# Editing a minibinder against acyl carrier protein

The starting design is an 83-residue minibinder that rests its second and third helices against acyl carrier protein from the Bacillus cereus group.

Target sequence: MMMGYNPMEVRKRTLEIIAELTEQEVENLDETSTLTDLGVDSLMALEIAVHLEREFDIFLSEEDLANIETIDDILDIYKGID

Starting design: PSRAARRFQRKVSERFEELKAFLRANASLSEEAKRQALVEVARSLLADMIEDPALTREERRAIREQMYREISVVLRLIEELNQ

Folding the sequences together gives this model.
């Protein structure tokens, strides 16, 4: 299989994972909020990274995670790979 | 808690005990190397937790709470060893 990842799919999965971890409805999440404001703590952020690594085969380093504040920041990392 | 949850929580406890023993035996490692060892243990346990189909949402929450406590202890240990 040869295809770049789809930013829309990464965004969708990230929101779904956040909703599960924070026990919220995905449609109620403000995707422009910071991860902290959405209720994502550092262990949850690491769990998100594990999910995305397994599903999109892209590793997020500790440095990447430290520099991520919003979902768009995650997408920017994946866009750089595409 | 289910048998699967108790087994996983024991794995968490055992992995963190091994980590603390490792850090004490290798106190001369840089602070960065010690923190990297902690992150690797946490990442590995989270991957195992995500893949375990026998764990419920409530059990995963309890496991995360356990992990927070263990991580806090290790971070304090790293701070003490770097003095």
């Amino acid at each position: 299989m040869m295809m770049g990842y789809n930013p829309m799919e990464v965004r969708k999965r990230t929101l779904e994972i956040i909703a599960e971890l924070t026990e919220q409805e995905v449609e109620n999440l403000d995707e422009t909020s910071t991860l902290t404001d959405l209720g994502v703590d550092s262990l949850m952020a690491l769990e998100i990274a594990v999910h995305l690594e397994r599903e999109f085969d892209i590793f997020l380093s500790e440095e990447d995670l430290a520099n991520i504040e919003t979902i768009d920041d995650i997408l920017d990392i994946y866009k750089g790979i595409d | 808690p289910s048998r699967a949850a108790r087994r996983f929580q024991r794995k968490v406890s055992e992995r963190f005990e091994e980590l603390k023993a490792f850090l004490r035996a290798n106190a001369s490692l840089s602070e960065e190397a010690k923190r990297q060892a902690l992150v690797e243990v946490a990442r590995s346990l989270l991957a195992d937790m995500i893949e375990d189909p026998a764990l419920t949402r409530e059990e995963r929450r309890a496991i995360r709470e356990q992990m927070y406590r263990e991580i806090s202890v290790v971070l304090r240990l790293i701070e003490e060893l770097n003095q």

Binder L46, I50 and M67 cover a patch built around target L43, L46 and V50. Around it, binder R43, R61 and R64 form salt bridges with target E53, E23 and E47, respectively. Binder E51 pairs with target R54, and binder Y68 hydrogen-bonds to target D41.

All structures and effects on binding described here are computed, not measured. Each variant is made from, and compared with, the template, meaning the best design so far.

## 1. R43->Y/R64->L

Predicted affinity is far lower, and the variant cannot be placed reliably on the target. The edits remove the positive charges that pair with target E53 and E47, a likely cost on this acidic surface, though their effects cannot be separated.

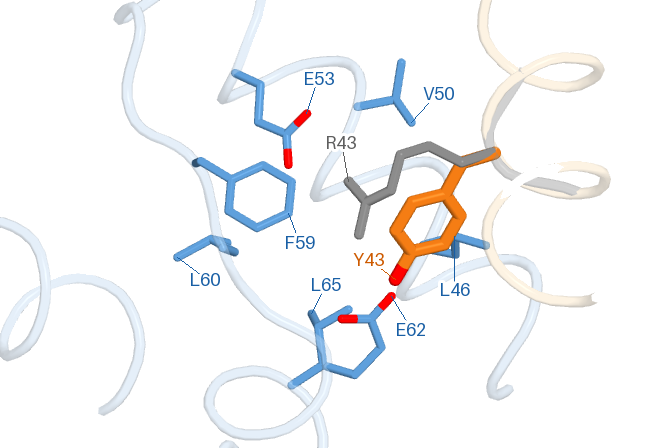
R43->Y laid onto the template's pose near target L46, E53 and F59, with the old side chain gray, the new one orange and target residues blue. Throughout, dashed lines are the polar contacts of just the one model drawn; only those that persist from model to model count as bonds in the text.

## 2. R43->K

Predicted affinity is essentially unchanged, so arginine stays. Lysine keeps the salt bridge to target E53 and the hydrogen bond to the target L60 backbone, while trading contact with target F59 for V50. Either long, positive side chain seems to serve.

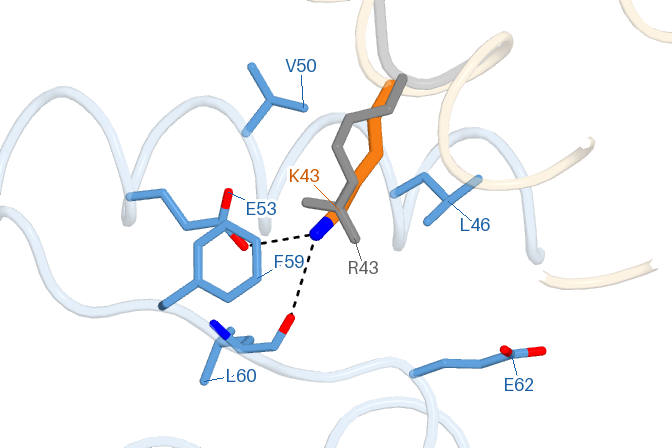
R43->K beside target V50, E53, F59 and L60.

## 3. M49->D

This edit gives far lower predicted affinity, with no dependable binding mode. Binder M49 only grazes target E47, so little packing is at stake. More plausibly, aspartate brings a repelling negative charge near that glutamate.

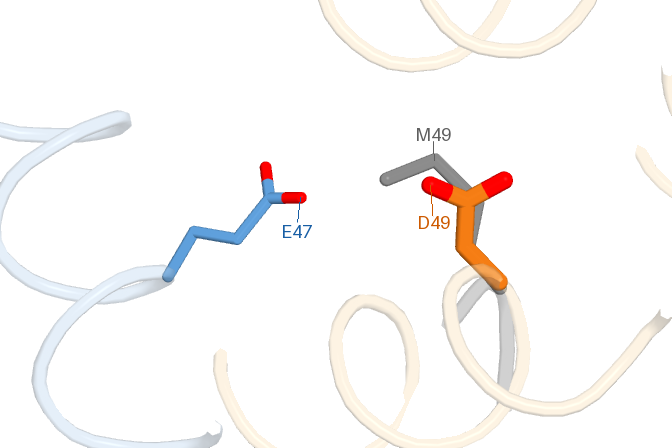
M49->D overlaid on the template's pose, with target E47.

## 4. L46->V/A47->V

The pair lowers predicted affinity sharply. Binder L46 lies against target L43, L46 and E47; the shorter valine loses target L43, and both new valines meet target V50. Lost reach or valine's modest helix propensity could be responsible.

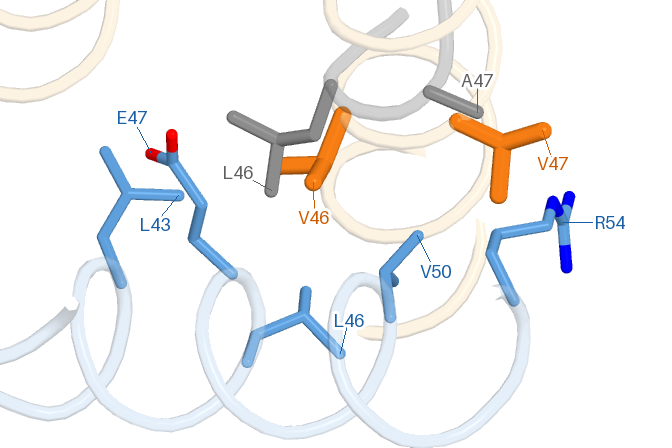
L46->V/A47->V facing target L43, L46, E47 and V50.

## 5. R43->M

Predicted affinity is lower with methionine. It finds nonpolar contacts with target L46, A49 and V50, but gives up the bonds to target E53 and the L60 backbone. Since lysine keeps both and is tolerated, these polar links probably matter.

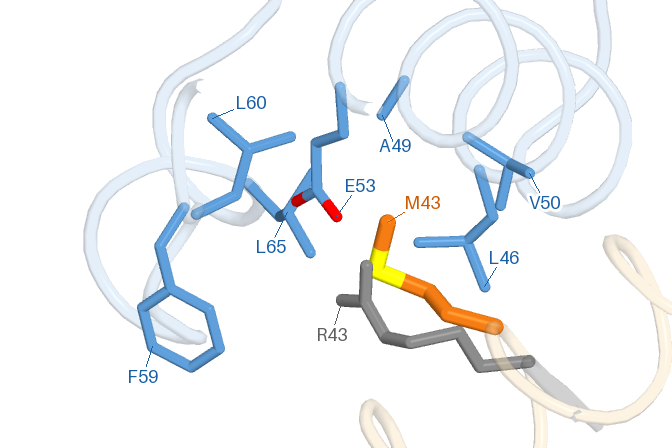
R43->M among target L46, A49, V50 and E53.

## 6. Q36->H

Predicted affinity is higher, and this variant becomes the template. Binder Q36 has no consistent partner, whereas histidine hydrogen-bonds to target E62. That new bond apparently outweighs the loss of the one from binder R43 to the target L60 backbone.

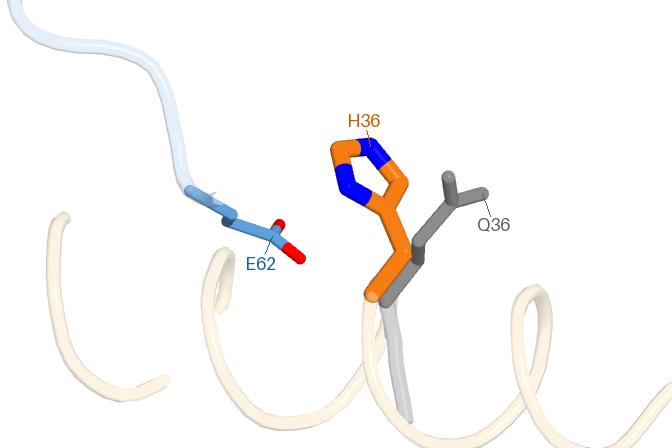
Q36->H next to target E62.

## 7. V39->F/I50->V

Together these give higher predicted affinity, and both are carried forward. Phenylalanine keeps position 39 against target L46 and E62 and extends to L65. Valine preserves isoleucine's contacts with target E47, V50 and H51, and binder R43 regains its backbone hydrogen bond. The ring's broader nonpolar coverage may help, but neither edit is tested alone.

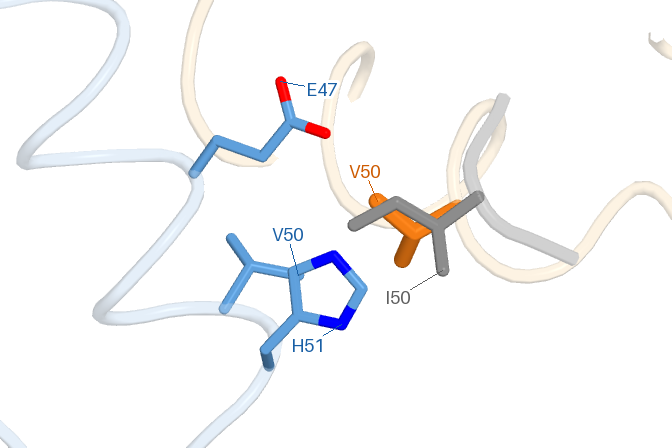
I50->V against target E47, V50 and H51.

## 8. R43->N/E51->K

Predicted affinity falls far below the template's, and no trustworthy pose emerges. Short, neutral asparagine cannot reproduce the salt bridge to target E53. Lysine, meanwhile, puts a positive charge where binder E51 rests on target R54, so either edit could hurt.

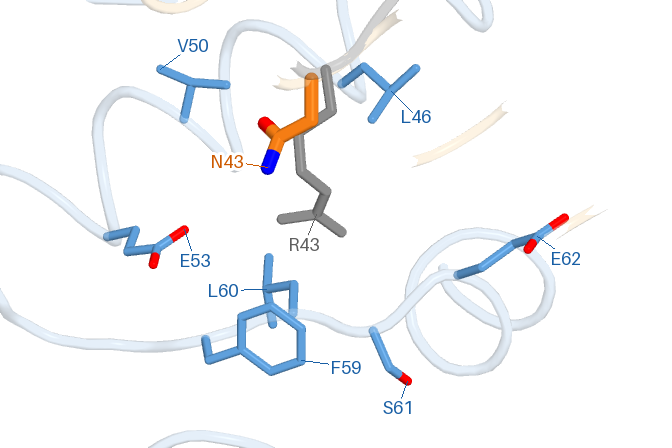
R43->N with target L46, E53, F59 and L60.

## 9. E51->M/R64->S

The result is much lower predicted affinity and an uncertain placement. In the template, binder R64 touches target L21 and pairs with E47, and serine lacks the length and charge for that role. Methionine beside target R54 may also contribute.

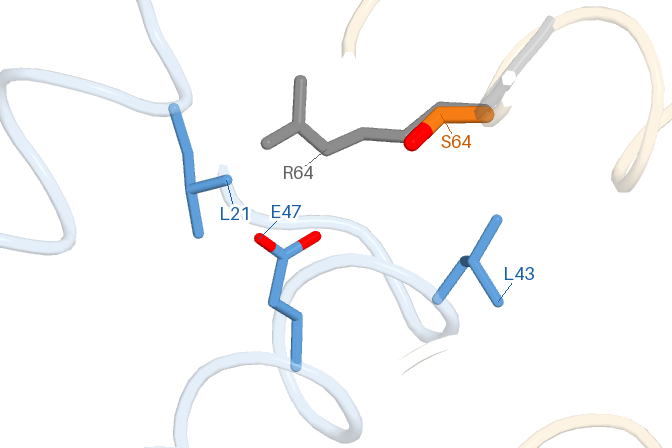
R64->S superimposed on the template's pose near target L21, L43 and E47.

## 10. L46->K/R64->K

Predicted affinity is far lower, without a reliable model of the complex. Position 64 stays positive, but binder position 46 now brings a charge to the nonpolar side chains of target L43 and L46. Burying that charge is a likely penalty.

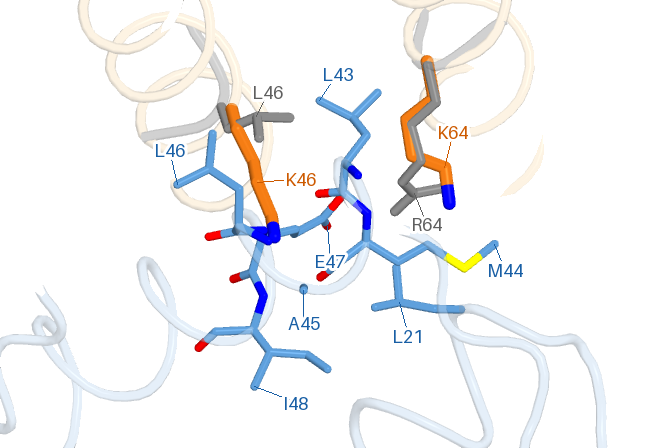
L46->K/R64->K laid onto the template's pose, with target L21, L43, L46 and E47.

## 11. M49->G/R60->Y

This variant has much lower predicted affinity. Binder R60 forms a salt bridge with target E20 in the template; tyrosine instead lies against target E47 and hydrogen-bonds to it. Glycine makes no lasting contact and may loosen the second helix. A new hydrogen bond from the binder A47 backbone to target R54 evidently does not compensate.

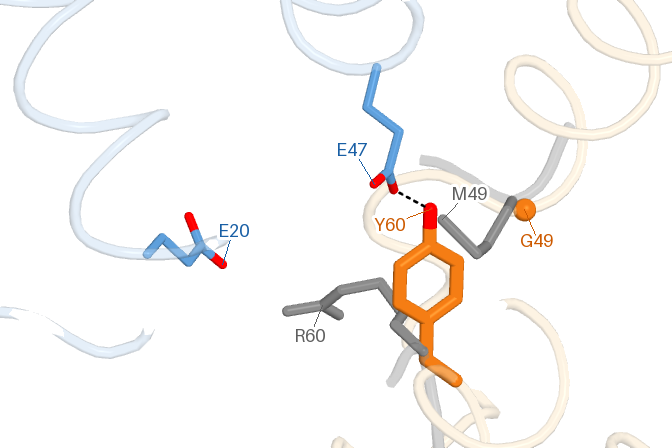
M49->G/R60->Y with target E20 and E47.

## 12. V50->T/R60->K

Predicted affinity drops steeply. Threonine, similar to valine in shape but more polar, keeps target H51 and loses target E47 and V50. Lysine fails to hold the bridge to target E20, perhaps for lack of reach. New contacts elsewhere, with target E23 and L43, appear insufficient to offset these losses.

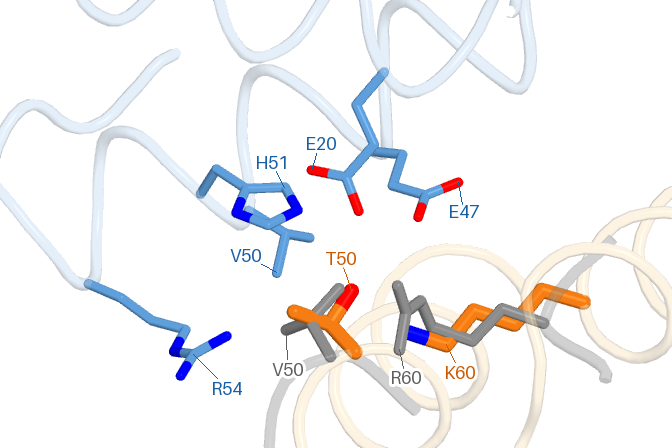
V50->T/R60->K near target E20, E47, V50 and H51.

## 13. A47->Q/R64->K

Here predicted affinity is lower. Glutamine meets target V50 more fully than alanine does, and lysine retains the bridge to target E47. The cost may lie farther away, as binder R43 and R60 lose their salt bridges to target E53 and E20.

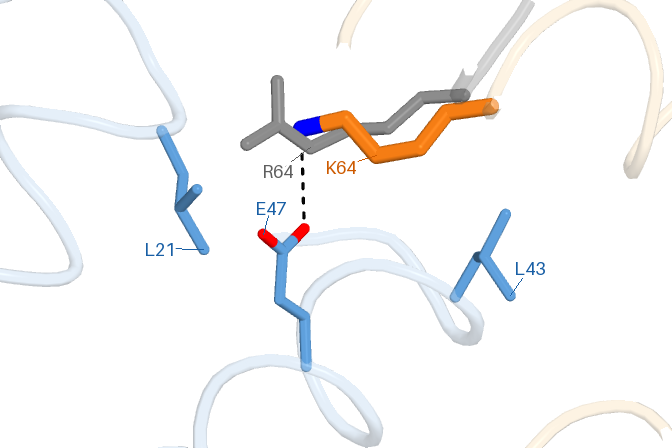
R64->K beside target L21, L43 and E47.

## 14. M49->R/V50->D

These edits leave predicted affinity far lower. Arginine gains a salt bridge to target E47, but aspartate abandons valine's packing against target E47, V50 and H51, making only a backbone hydrogen bond to target R54. A carboxylate probably suits this partly nonpolar, partly acidic spot poorly.

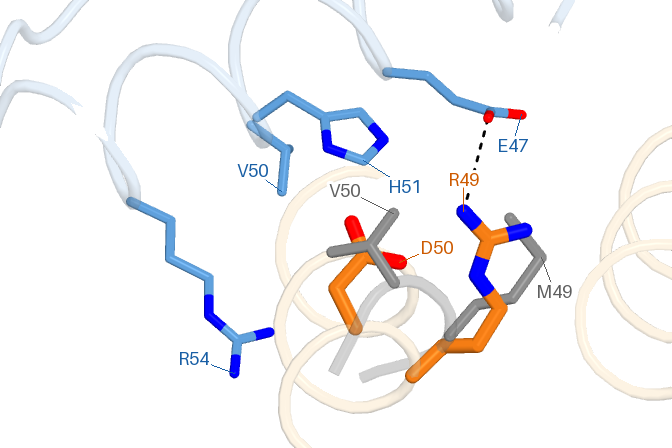
M49->R/V50->D facing target E47, V50, H51 and R54.

## 15. H36->M/A42->I

Predicted affinity comes out lower. Methionine cannot keep histidine's hydrogen bond to target E62, a loss that fits the gain in variant 6. Isoleucine settles on target L46 while binder R43 loses contact with it, so the added packing may be merely an exchange.

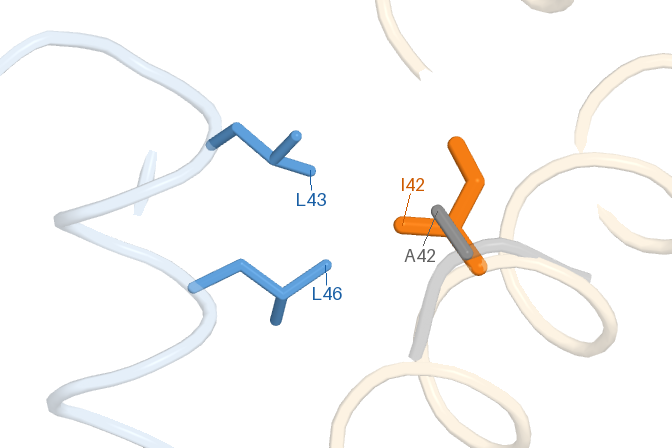
A42->I next to target L43 and L46.

## 16. L46->Y

Tyrosine makes predicted affinity far lower and leaves the pose unresolved. The original leucine sits among target L43, L46 and E47, where a larger ring with a polar tip probably does not fit.

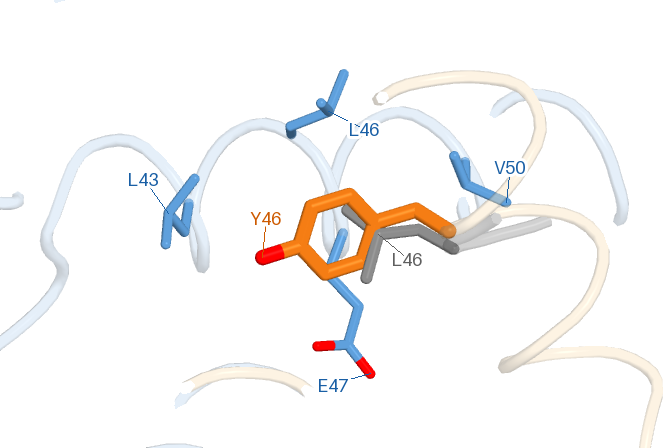
L46->Y among target L43, L46, E47 and V50.

## 17. Y68->E

Predicted affinity stays about level, and the template keeps tyrosine. Glutamate still touches target L43, but loses the hydrogen bond to target D41 and places a like charge near it. The contacts do not explain why this is tolerated.

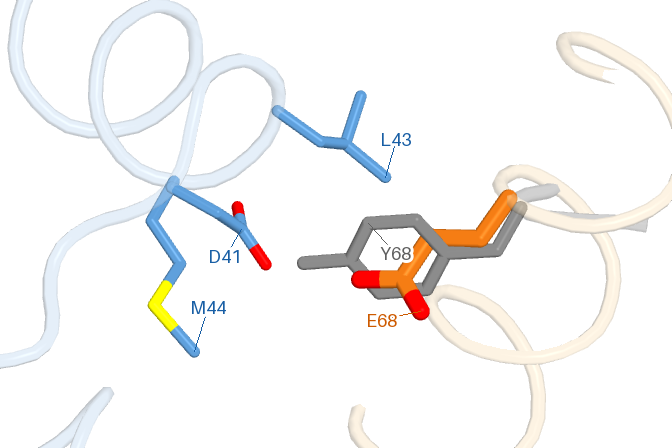
Y68->E with target D41, L43 and M44.

## 18. R64->G/M67->I

Predicted affinity is much lower, and no convincing complex is found. Glycine removes the side chain that engages target L21 and E47 and may weaken the third helix. Branched isoleucine could also fit target L43 less well than flexible methionine.

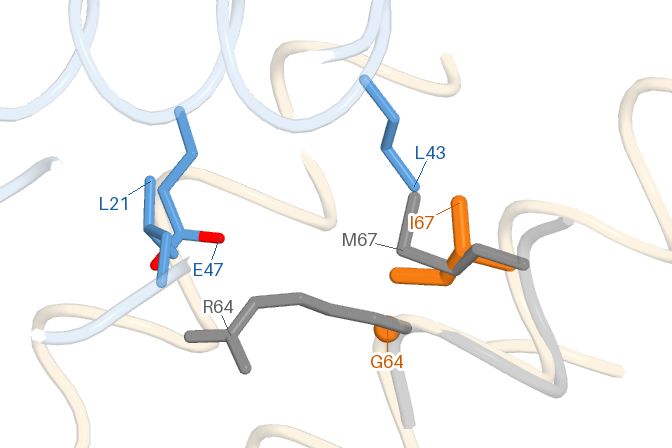
R64->G/M67->I overlaid on the template's pose near target L21, L43 and E47.

## 19. A42->R/E51->A

Predicted affinity is higher, and both edits are kept. Arginine rests on target L46, which binder A42 only brushes, while alanine at position 51 largely withdraws from target R54. Both edits make the binder more positive, which may suit an acidic target, but neither can be credited separately.

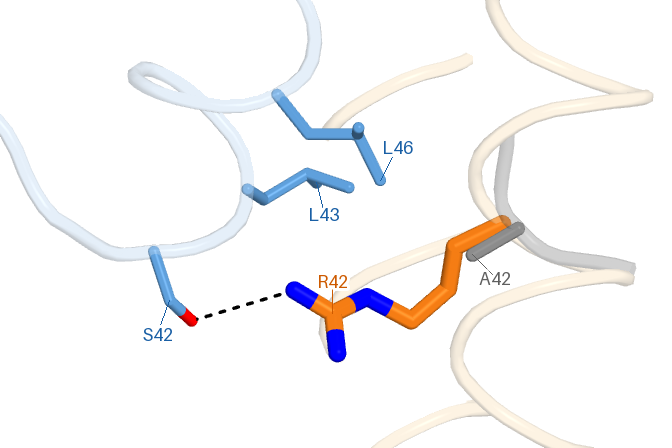
A42->R beside target S42, L43 and L46.

## The final design and what the target wants

Variant 19 is the best overall, carrying Q36->H/V39->F/A42->R/I50->V/E51->A. Its predicted affinity is far higher than the starting design's, and its interface is modelled with confidence.

Final sequence: PSRAARRFQRKVSERFEELKAFLRANASLSEEAKRHALFEVRRSLLADMVADPALTREERRAIREQMYREISVVLRLIEELNQ

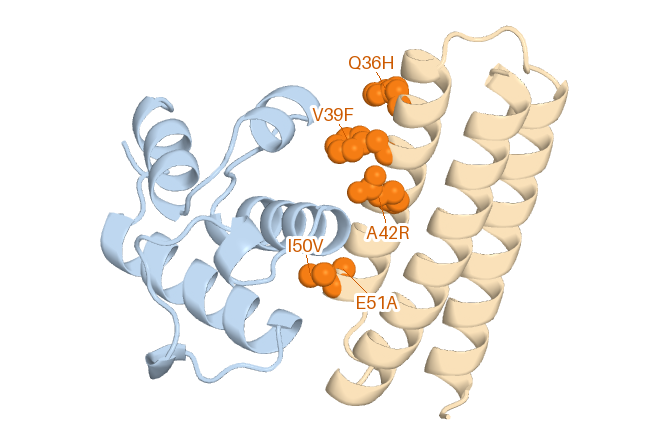
The final complex, with the target pale blue, the binder pale orange and side chains that differ from the start as orange spheres.

The predictions favor a closely fitted nonpolar centre. That means leucine at binder position 46 and valine or isoleucine at 50, over target L43, L46 and V50. In the best design, binder F39 extends this surface to target L65, and binder M67 and I71 cover target L43.

Around that centre, they favor partners for the target's glutamates. Binder position 43 calls for arginine or lysine to reach target E53, and histidine at 36 supplies a hydrogen bond to target E62. Binder R60 and R64, facing target E20 and E47, seem worth keeping, although they are only replaced alongside other edits. Binder position 68 is more forgiving, and position 51 can be alanine when 42 is arginine.

The changes to avoid, by these predictions, are a neutral residue at binder position 43, aspartate at 49 and tyrosine at 46. Paired edits also argue against valine or lysine at 46, polar side chains at 50, and glycine in the contacting helices.